# Shaping a minibinder against a DUF433 protein

Our target is a DUF433 domain-containing protein from Bacteroidota, possibly one domain of a longer chain. The site combines a hydrophobic surface formed by several helices, an acidic patch beside it, and a neighbouring loop.

Here is the target: MDIRDFISADKDTLSGQTVFKGTRVPVESMFDHLEAGIPLNEFLEDFPTVSKEQAIAVLEWANKTLNTKTLDAYYATVA

And here is our starting minibinder, 77 residues long: EDDVLAFLRRAYARAGRSEPTEEEQRLIELYTVLRFVKVLIALSSDPGTRRRLQAKKRIVMRLMRRLMRRIARALAQ

Co-folded model of the target and the binder:
């Protein structure tokens, strides 16, 4: 699963913030809600252009990526 | 975190692109993972789990800083 199917970033959209693809809703807004203890269904009600499938896909991708044993190898290509 | 978003905005402006490069996309991905682990920490009630998640958070932050340095070097050329 490629996260690029569900999120996008553009310098002309919300000052370059990452948004749910096809929307103007920042992915950060979902994480702000969840971090504050607000359930996902309430976030989706507040931002109806974001689909449940899209939100879940981002969360599942993040969980899988966080738990991969090759995380540092995949992203750490600095000298 | 606001530093990451500001960094990406400046990088886009210098490059004149509307879409991220591959390295910028990787930074966006790491930032997404960072926000997810912060949610897990906020919701965790188990001290052992919280310590493990804090360690994962530190790793993600280190990777993000390294990647930001690499992107900044590439833009300076």
């Amino acid at each position: 699963m490629d996260i690029r199917d569900f999120i996008s970033a553009d310098k002309d959209t919300l000052s370059g913030q990452t948004v749910f693809k096809g929307t103007r809703v920042p992915v950060e807004s979902m994480f702000d809600h969840l971090e504050a203890g607000i359930p996902l269904n309430e976030f989706l009600e507040d931002f109806p252009t974001v689909s449940k499938e899209q939100a879940i896909a981002v969360l599942e991708w993040a969980n899988k990526t966080l738990n991969t044993k090759t995380l540092d190898a995949y992203y750490a290509t600095v000298a | 975190e606001d530093d990451v978003l500001a960094f990406l905005r400046r990088a886009y402006a210098r490059a004149g692109r509307s879409e991220p490069t591959e390295e910028e996309q990787r930074l966006i991905e790491l930032y997404t993972v960072l926000r997810f682990v912060k949610v897990l920490i906020a919701l965790s009630s188990d001290p052992g789990t919280r310590r493990r998640l804090q360690a994962k958070k530190r790793i993600v932050m280190r990777l993000m800083r390294r990647l930001m340095r690499r992107i900044a070097r590439a833009l300076a050329q």

Its second helix makes most of the contacts, supported by the first and third. All structures and effects on binding here are computed, not measured, and reflect how a prediction judges the interface. We compare each mutant with the incumbent, the best design so far, and its changes carry forward only if it scores above. Changes are always in the binder, and the partners they touch are in the target.

## The central helix and its flanks

We begin with E29I and R35H. Binder Glu29 rests against target Ile3 and Trp61 and pairs with Arg4, close to the like-charged Asp2. Binder Arg35 lies on Phe31 and forms salt bridges with Glu28, Asp32 and Glu35. The mutant scores far below the incumbent, and its position on the target cannot be reliably predicted. Lost charge pairing is a plausible cause, though either change could be responsible.

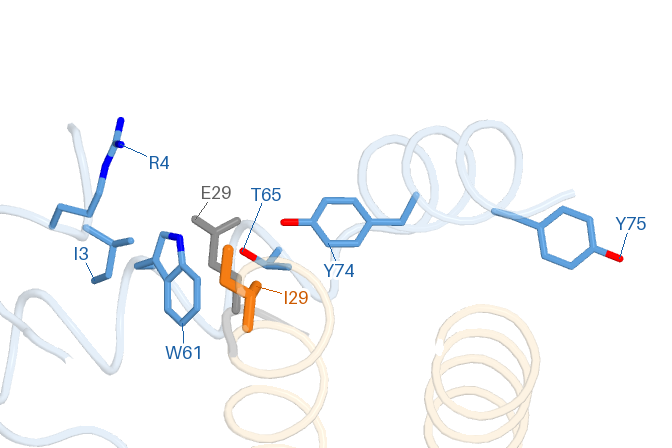
E29I, with the old side chain gray, the new one orange, and target residues including Ile3, Arg4 and Trp61 blue. Dashes in these pictures mark polar contacts in a single prediction; the description keeps to bonds found in a majority of the models.

Next come R26L and L30M, at two binder positions that both lean on target Tyr75. This mutant scores level with the incumbent. Both new side chains meet Tyr74 instead, which suggests that this aromatic edge accepts more than one packing arrangement.

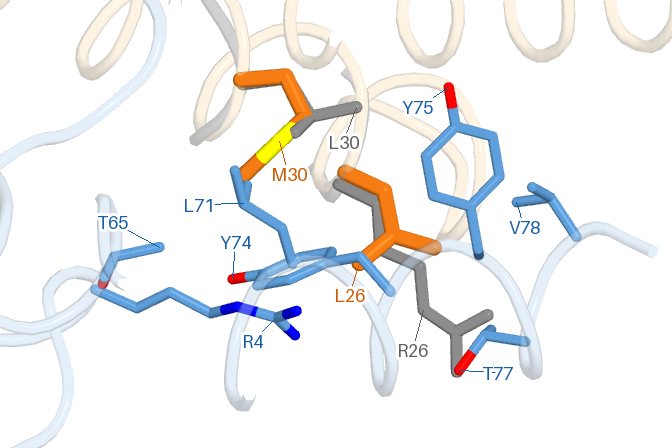
R26L and L30M beside target Leu71, Tyr74 and Tyr75.

Now take E29N, K56R and R66F. Glu29 contacts target Ile3, Arg4 and Trp61; Lys56 touches target Leu66 and hydrogen-bonds to its backbone; Arg66 has no regular partner. Together they score below the incumbent. Arg56 preserves the lysine's contacts and Phe66 reaches target Val78, but Asn29 keeps only Trp61. That makes the shorter, uncharged residue at 29 the likeliest cost.

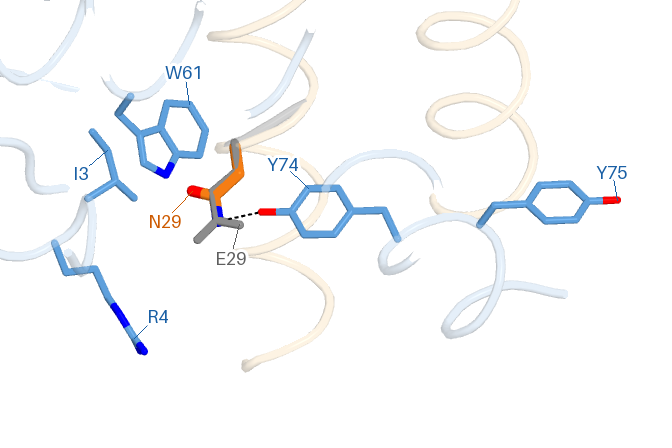
E29N with target Ile3, Arg4 and Trp61.

What about R9P, K56M and R73N? Arg9 and Lys56 hydrogen-bond to the backbones of target Ser15 and Leu66 respectively, while Arg73 makes no lasting contact. The score is essentially unchanged. Pro9 and Met56 still touch those partners without the hydrogen bonds, so neither bond appears essential.

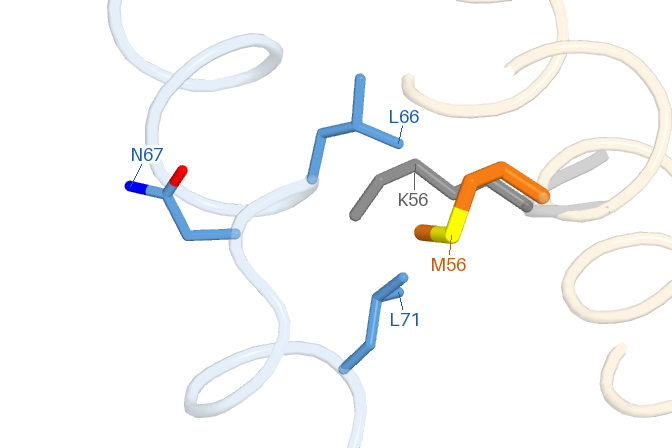
K56M near target Leu66, Asn67 and Leu71.

L30Y and V37W put aromatic rings where Leu30 meets target Tyr75 and Val37 meets target Leu66. The pair scores far below the incumbent, and no dependable bound arrangement emerges. One or both rings may be too bulky to let the helix settle, but we have no contacts to check that against.

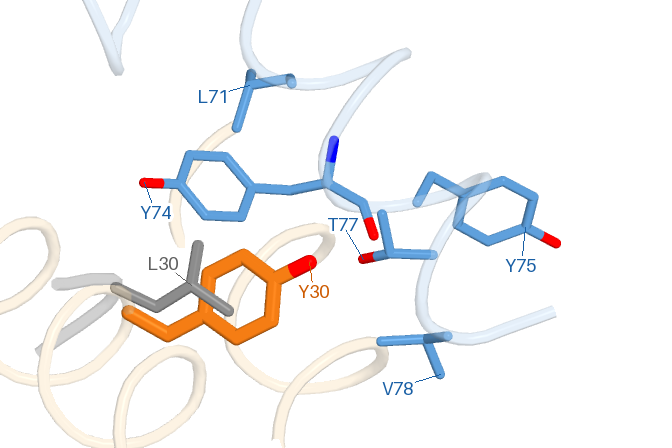
L30Y among target Leu71, Tyr74, Tyr75 and Val78.

With L30I and A42K, we change that same leucine on target Tyr75, plus an alanine that grazes target Glu35. This one scores about even with the incumbent. Ile30 shifts to Tyr74, as methionine did. Lys42 hardly engages Glu35, a reminder that a nearby opposite charge does not guarantee a salt bridge.

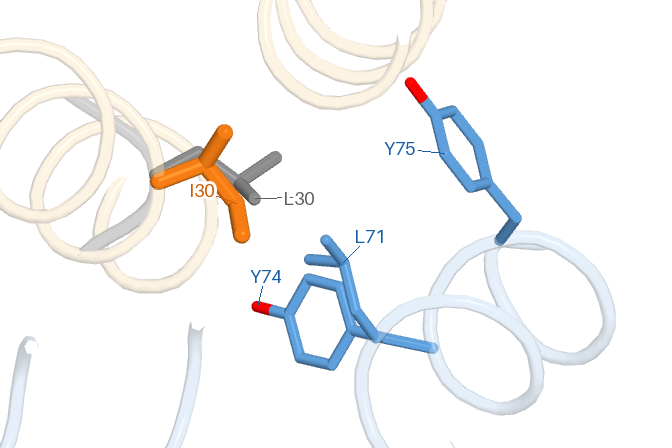
L30I beside target Leu71, Tyr74 and Tyr75.

A42D and K56W revisit the alanine near target Glu35 and the lysine bonded to target Leu66. The score falls far below the incumbent's. Trp56 spreads over Leu66, Asn67 and Leu71, while Asp42 brings a negative charge up to Glu35. Since losing the lysine's hydrogen bond was tolerated earlier, repulsion or the ring's bulk seems the better explanation.

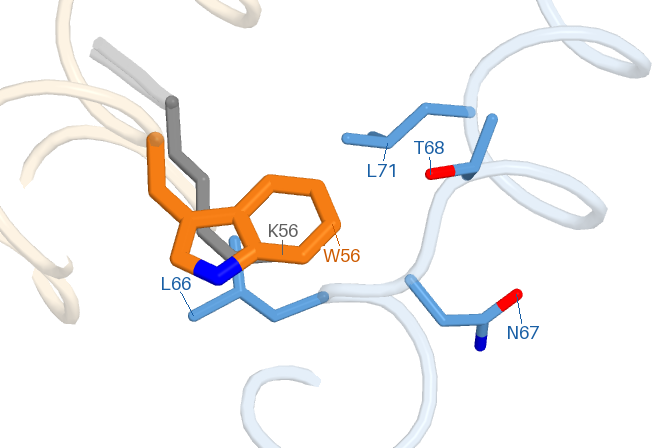
K56W with target Leu66, Asn67, Thr68 and Leu71.

## Around target Trp61 and Tyr75

Consider E29L and L63V. Glu29 sits by target Ile3, Arg4 and Trp61, and Leu63 lies against target Leu71 and Tyr75. The mutant scores below the incumbent. Leu29 retains the packing but cannot pair with Arg4, and Val63 trades Leu71 for Val78. Either loss could matter.

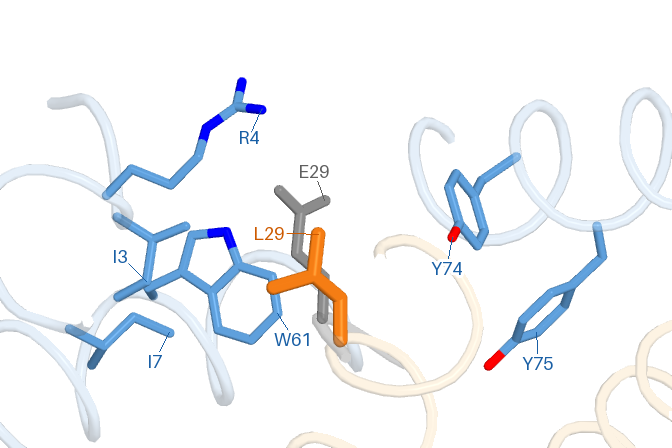
E29L near target Ile3, Arg4, Ile7 and Trp61.

E29F, V39Y and R66V change that glutamate again, along with the unengaged Arg66 and Val39, which nestles among target Phe31, Leu34 and Glu35. This combination scores far below the incumbent. Phe29 touches Ile3, Arg4, Ile7 and Trp61, yet target Arg4 loses its salt bridges to binder positions 22 and 29. Tyr39 keeps only Leu34. Added hydrophobic contact apparently cannot offset these disruptions.

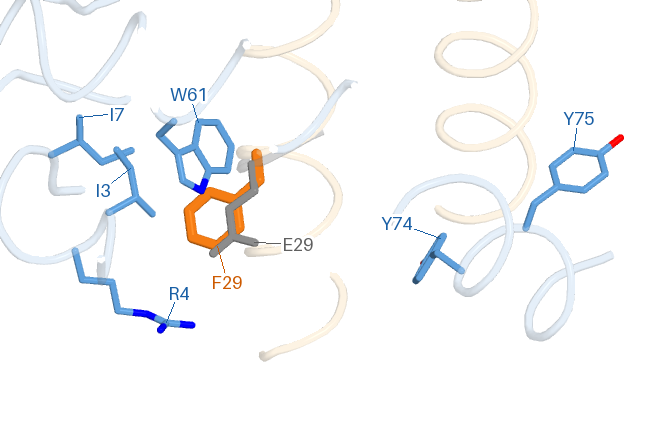
E29F among target Ile3, Arg4, Ile7 and Trp61.

In R26Q and R66P, one arginine being replaced rests on target Tyr75 and the other has no stable contact. We get much the same score. Gln26 stays on Tyr75, so position 26 seems not to need a charge. Binder Glu22 also loses its bridge to target Arg4, with no evident net penalty.

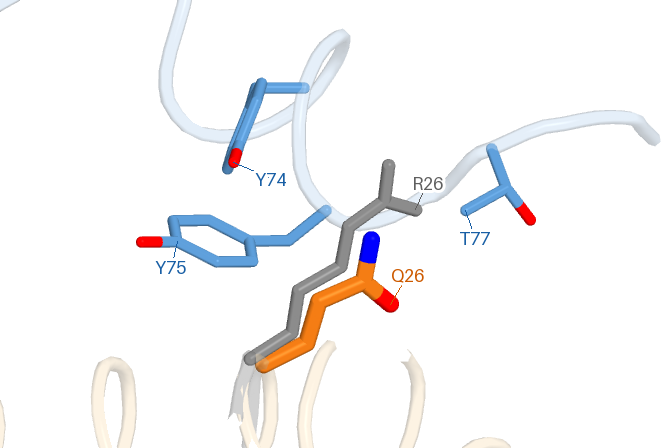
R26Q beside target Tyr74, Tyr75 and Thr77.

## The target's Ser15 loop and Phe31 surface

We turn to R9K and Q25H. Arg9 bonds to the backbone of target Ser15, and Gln25 lies along target Arg4. The mutant scores on a par with the incumbent. Both replacements keep their neighbours, and the missing hydrogen bond at position 9 again looks dispensable.

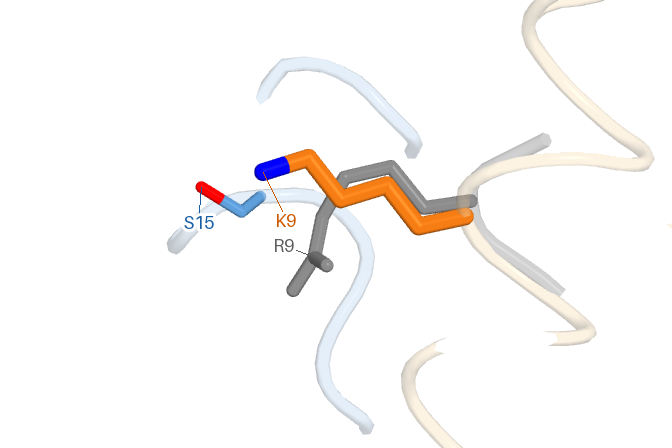
R9K next to target Ser15.

V39M and R66K alter the valine against target Phe31, Leu34 and Glu35, and the free arginine. Again the score holds roughly steady. Met39 maintains the valine's contacts, and Lys66 finds no consistent partner. A flexible hydrophobic chain can probably adapt at 39 in a way a rigid ring cannot.

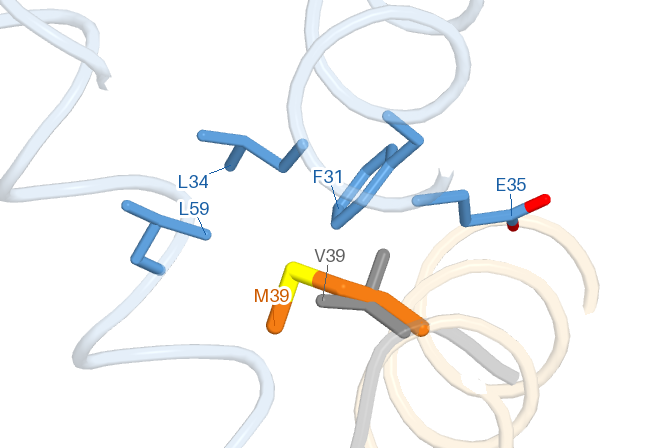
V39M with target Phe31, Leu34, Glu35 and Leu59.

Now E19D and F36G. Glu19, in a binder loop, only brushes target Ala9, whereas Phe36 is surrounded by target Phe31, Leu59, Ala62, Asn63 and Leu66. This mutant scores far below the incumbent. Asp19 makes no persistent contact, and Gly36 scarcely reaches Phe31 and Ala62. The emptied pocket is the likely cause, and glycine may also loosen the helix.

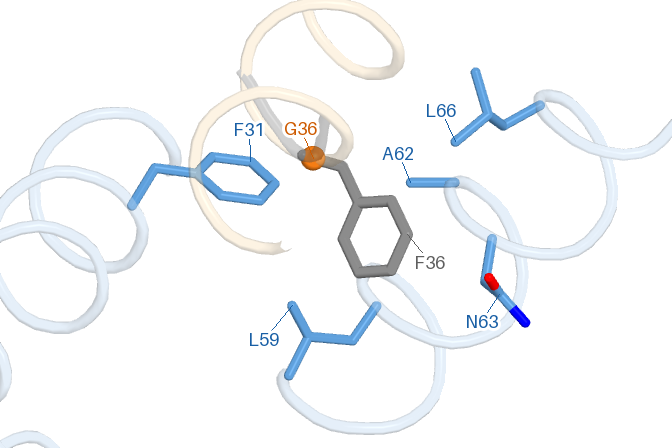
F36G amid target Phe31, Leu59, Ala62, Asn63 and Leu66.

R26M, V39S and L63A come together. Arg26 touches target Tyr75, Val39 meets Phe31, Leu34 and Glu35, and Leu63 covers Leu71 and Tyr75. The result scores below the incumbent. Met26 moves to Tyr74, Ser39 has only faint contact, and Ala63 retains just Tyr75. Because position 26 has tolerated other residues, reduced packing at 39 or 63 is the stronger suspect.

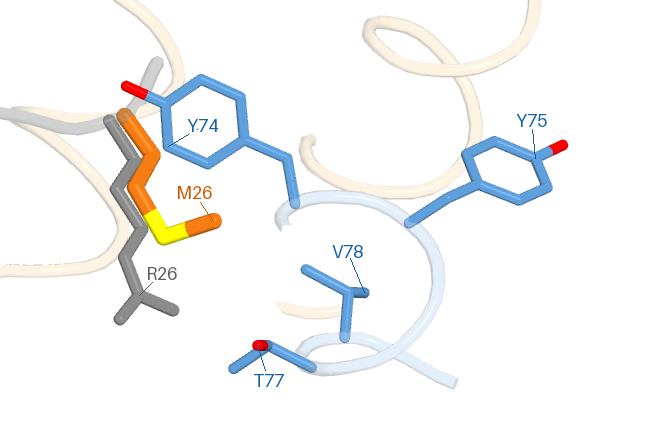
R26M near target Tyr74, Tyr75, Thr77 and Val78.

Next we have L5H, F36Y and R66A. Leu5 skims target Glu28, Phe36 fills the pocket between target Phe31 and Leu66, and Arg66 lacks a steady partner. The mutant scores above the incumbent and replaces it, so all three changes carry forward. Tyr36 keeps the ring's packing and adds a hydrogen bond to target Asn63. His5 touches Gln17 and bonds to Glu28, while Ala66 just grazes Val78. The new polar contacts plausibly explain the predicted gain in binding, though no change is tested alone.

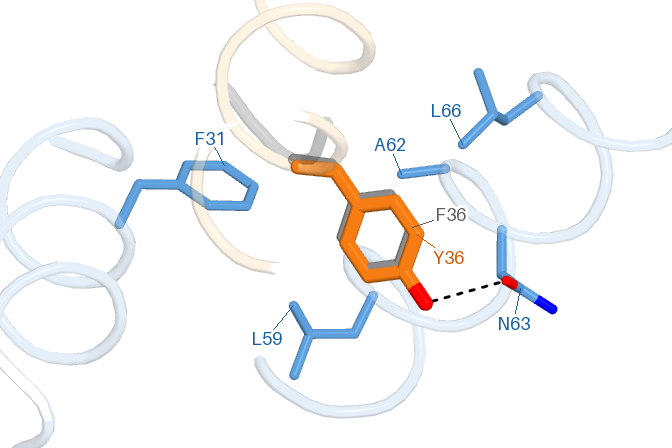
F36Y amid target Phe31, Leu59, Ala62, Asn63 and Leu66.

## The acidic helix and its surroundings

On this new background come R17T, E29M and V39N. Arg17 lightly touches target Lys11; Glu29 now rests on Ile3 and Trp61 without its salt bridge; Val39 still meets Phe31, Leu34 and Glu35. The score lands far below the incumbent's. Thr17 remains peripheral, Met29 loses Ile3, and binder Glu22 and Gln25 release target Arg4. Asn39 gains hydrogen bonding but gives up Leu34. Those bonds may be poor compensation for the packing lost at both sites.

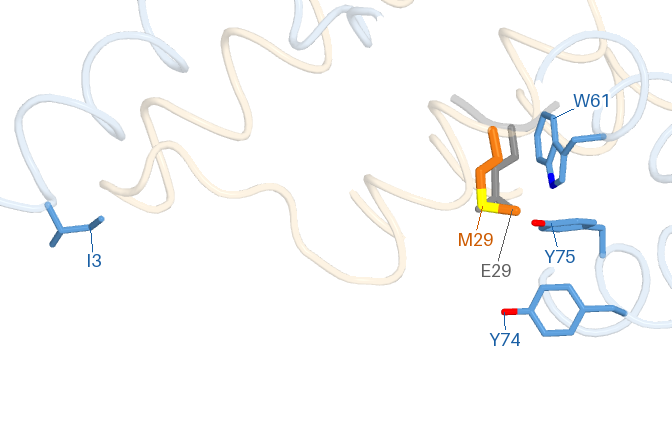
E29M with target Ile3, Trp61, Tyr74 and Tyr75.

R35Y, V39Y and V60W introduce three aromatic residues. Arg35 bridges target Glu28, Asp32 and Glu35, Val39 sits by Leu34 and its neighbours, and Val60 brushes Leu71. The trio scores far below the incumbent. Tyr35 hydrogen-bonds to Glu28, Tyr39 keeps the valine's partners, and Trp60 reaches Thr65, Leu66 and Leu71. Contacts are plentiful, but the acidic patch has lost its salt bridges, a likely cost that crowding may compound.

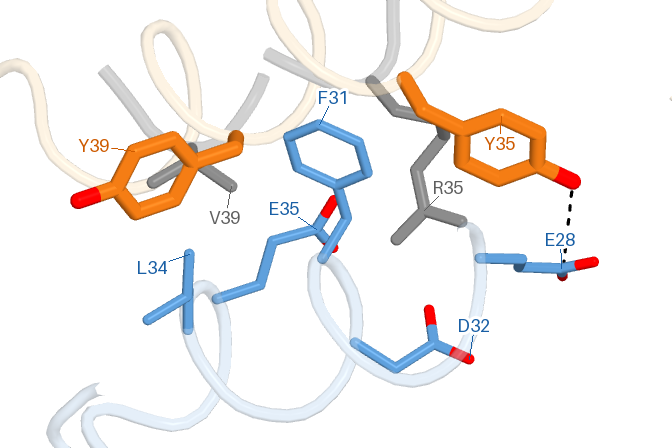
R35Y and V39Y facing target Glu28, Phe31, Asp32, Leu34 and Glu35.

Now consider Y31W and I59A. Binder Tyr31 makes only glancing contact with target Glu28, and binder Ile59 has no settled partner. This mutant scores above the incumbent, and both changes are kept. Trp31 lies against target Val27 and Glu28, while Ala59 remains unengaged. Binder His5 switches its hydrogen bond from target Glu28 to Thr18. The larger ring probably covers underused surface, although I59A could contribute indirectly.

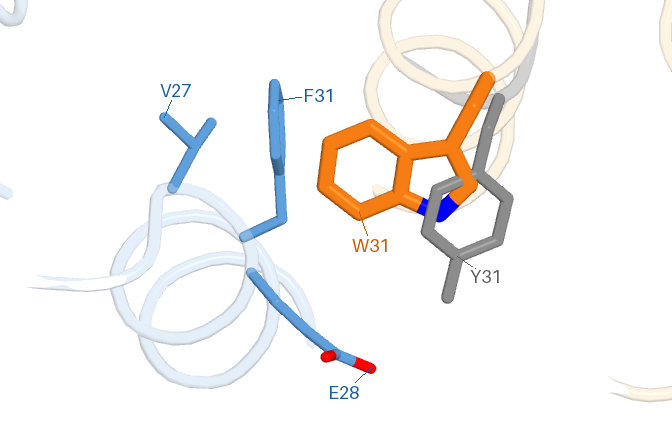
Y31W beside target Val27, Glu28 and Phe31.

## The whole interface

That mutant is our best overall. It carries L5H, Y31W, F36Y, I59A and R66A, has a confidently predicted interface, and scores far above the starting design.

Its sequence is: EDDVHAFLRRAYARAGRSEPTEEEQRLIELWTVLRYVKVLIALSSDPGTRRRLQAKKRAVMRLMRALMRRIARALAQ

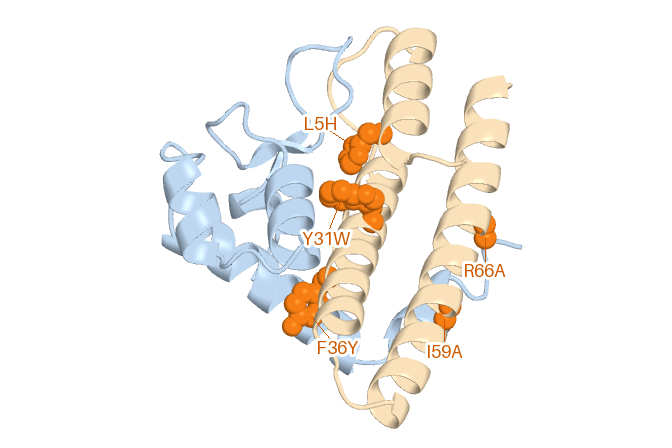
The final complex, with the target pale blue, the binder pale orange, and side chains that differ from the start as orange spheres.

So what does this target want? The predictions favor a central binder helix with arginine at 35 facing the acidic patch and an aromatic ring at 36, preferably a tyrosine that can bond to target Asn63. They favor tryptophan at 31 and histidine at 5, and valine or methionine at 39. Binder Thr32, Val33 and Val37 complete the packing around target Trp61 and Leu66.

They also favor keeping glutamate at 29. Every mutant replacing it scores lower, even once its salt bridge is absent, so the contacts do not fully explain that preference. There is more freedom at binder positions 9, 26 and 66, and position 30 accepts leucine, isoleucine or methionine.

All of this is inferred from changes made in combination. With that caution, the predictions argue against emptying the pocket at 36, removing the charge at 35, putting tyrosine or a small polar residue at 39, or placing an acid at 42. Large rings at 30, 37, 56 and 60 appear only in mutants that score far below their incumbent, so extra bulk is best reserved for surface with room to receive it.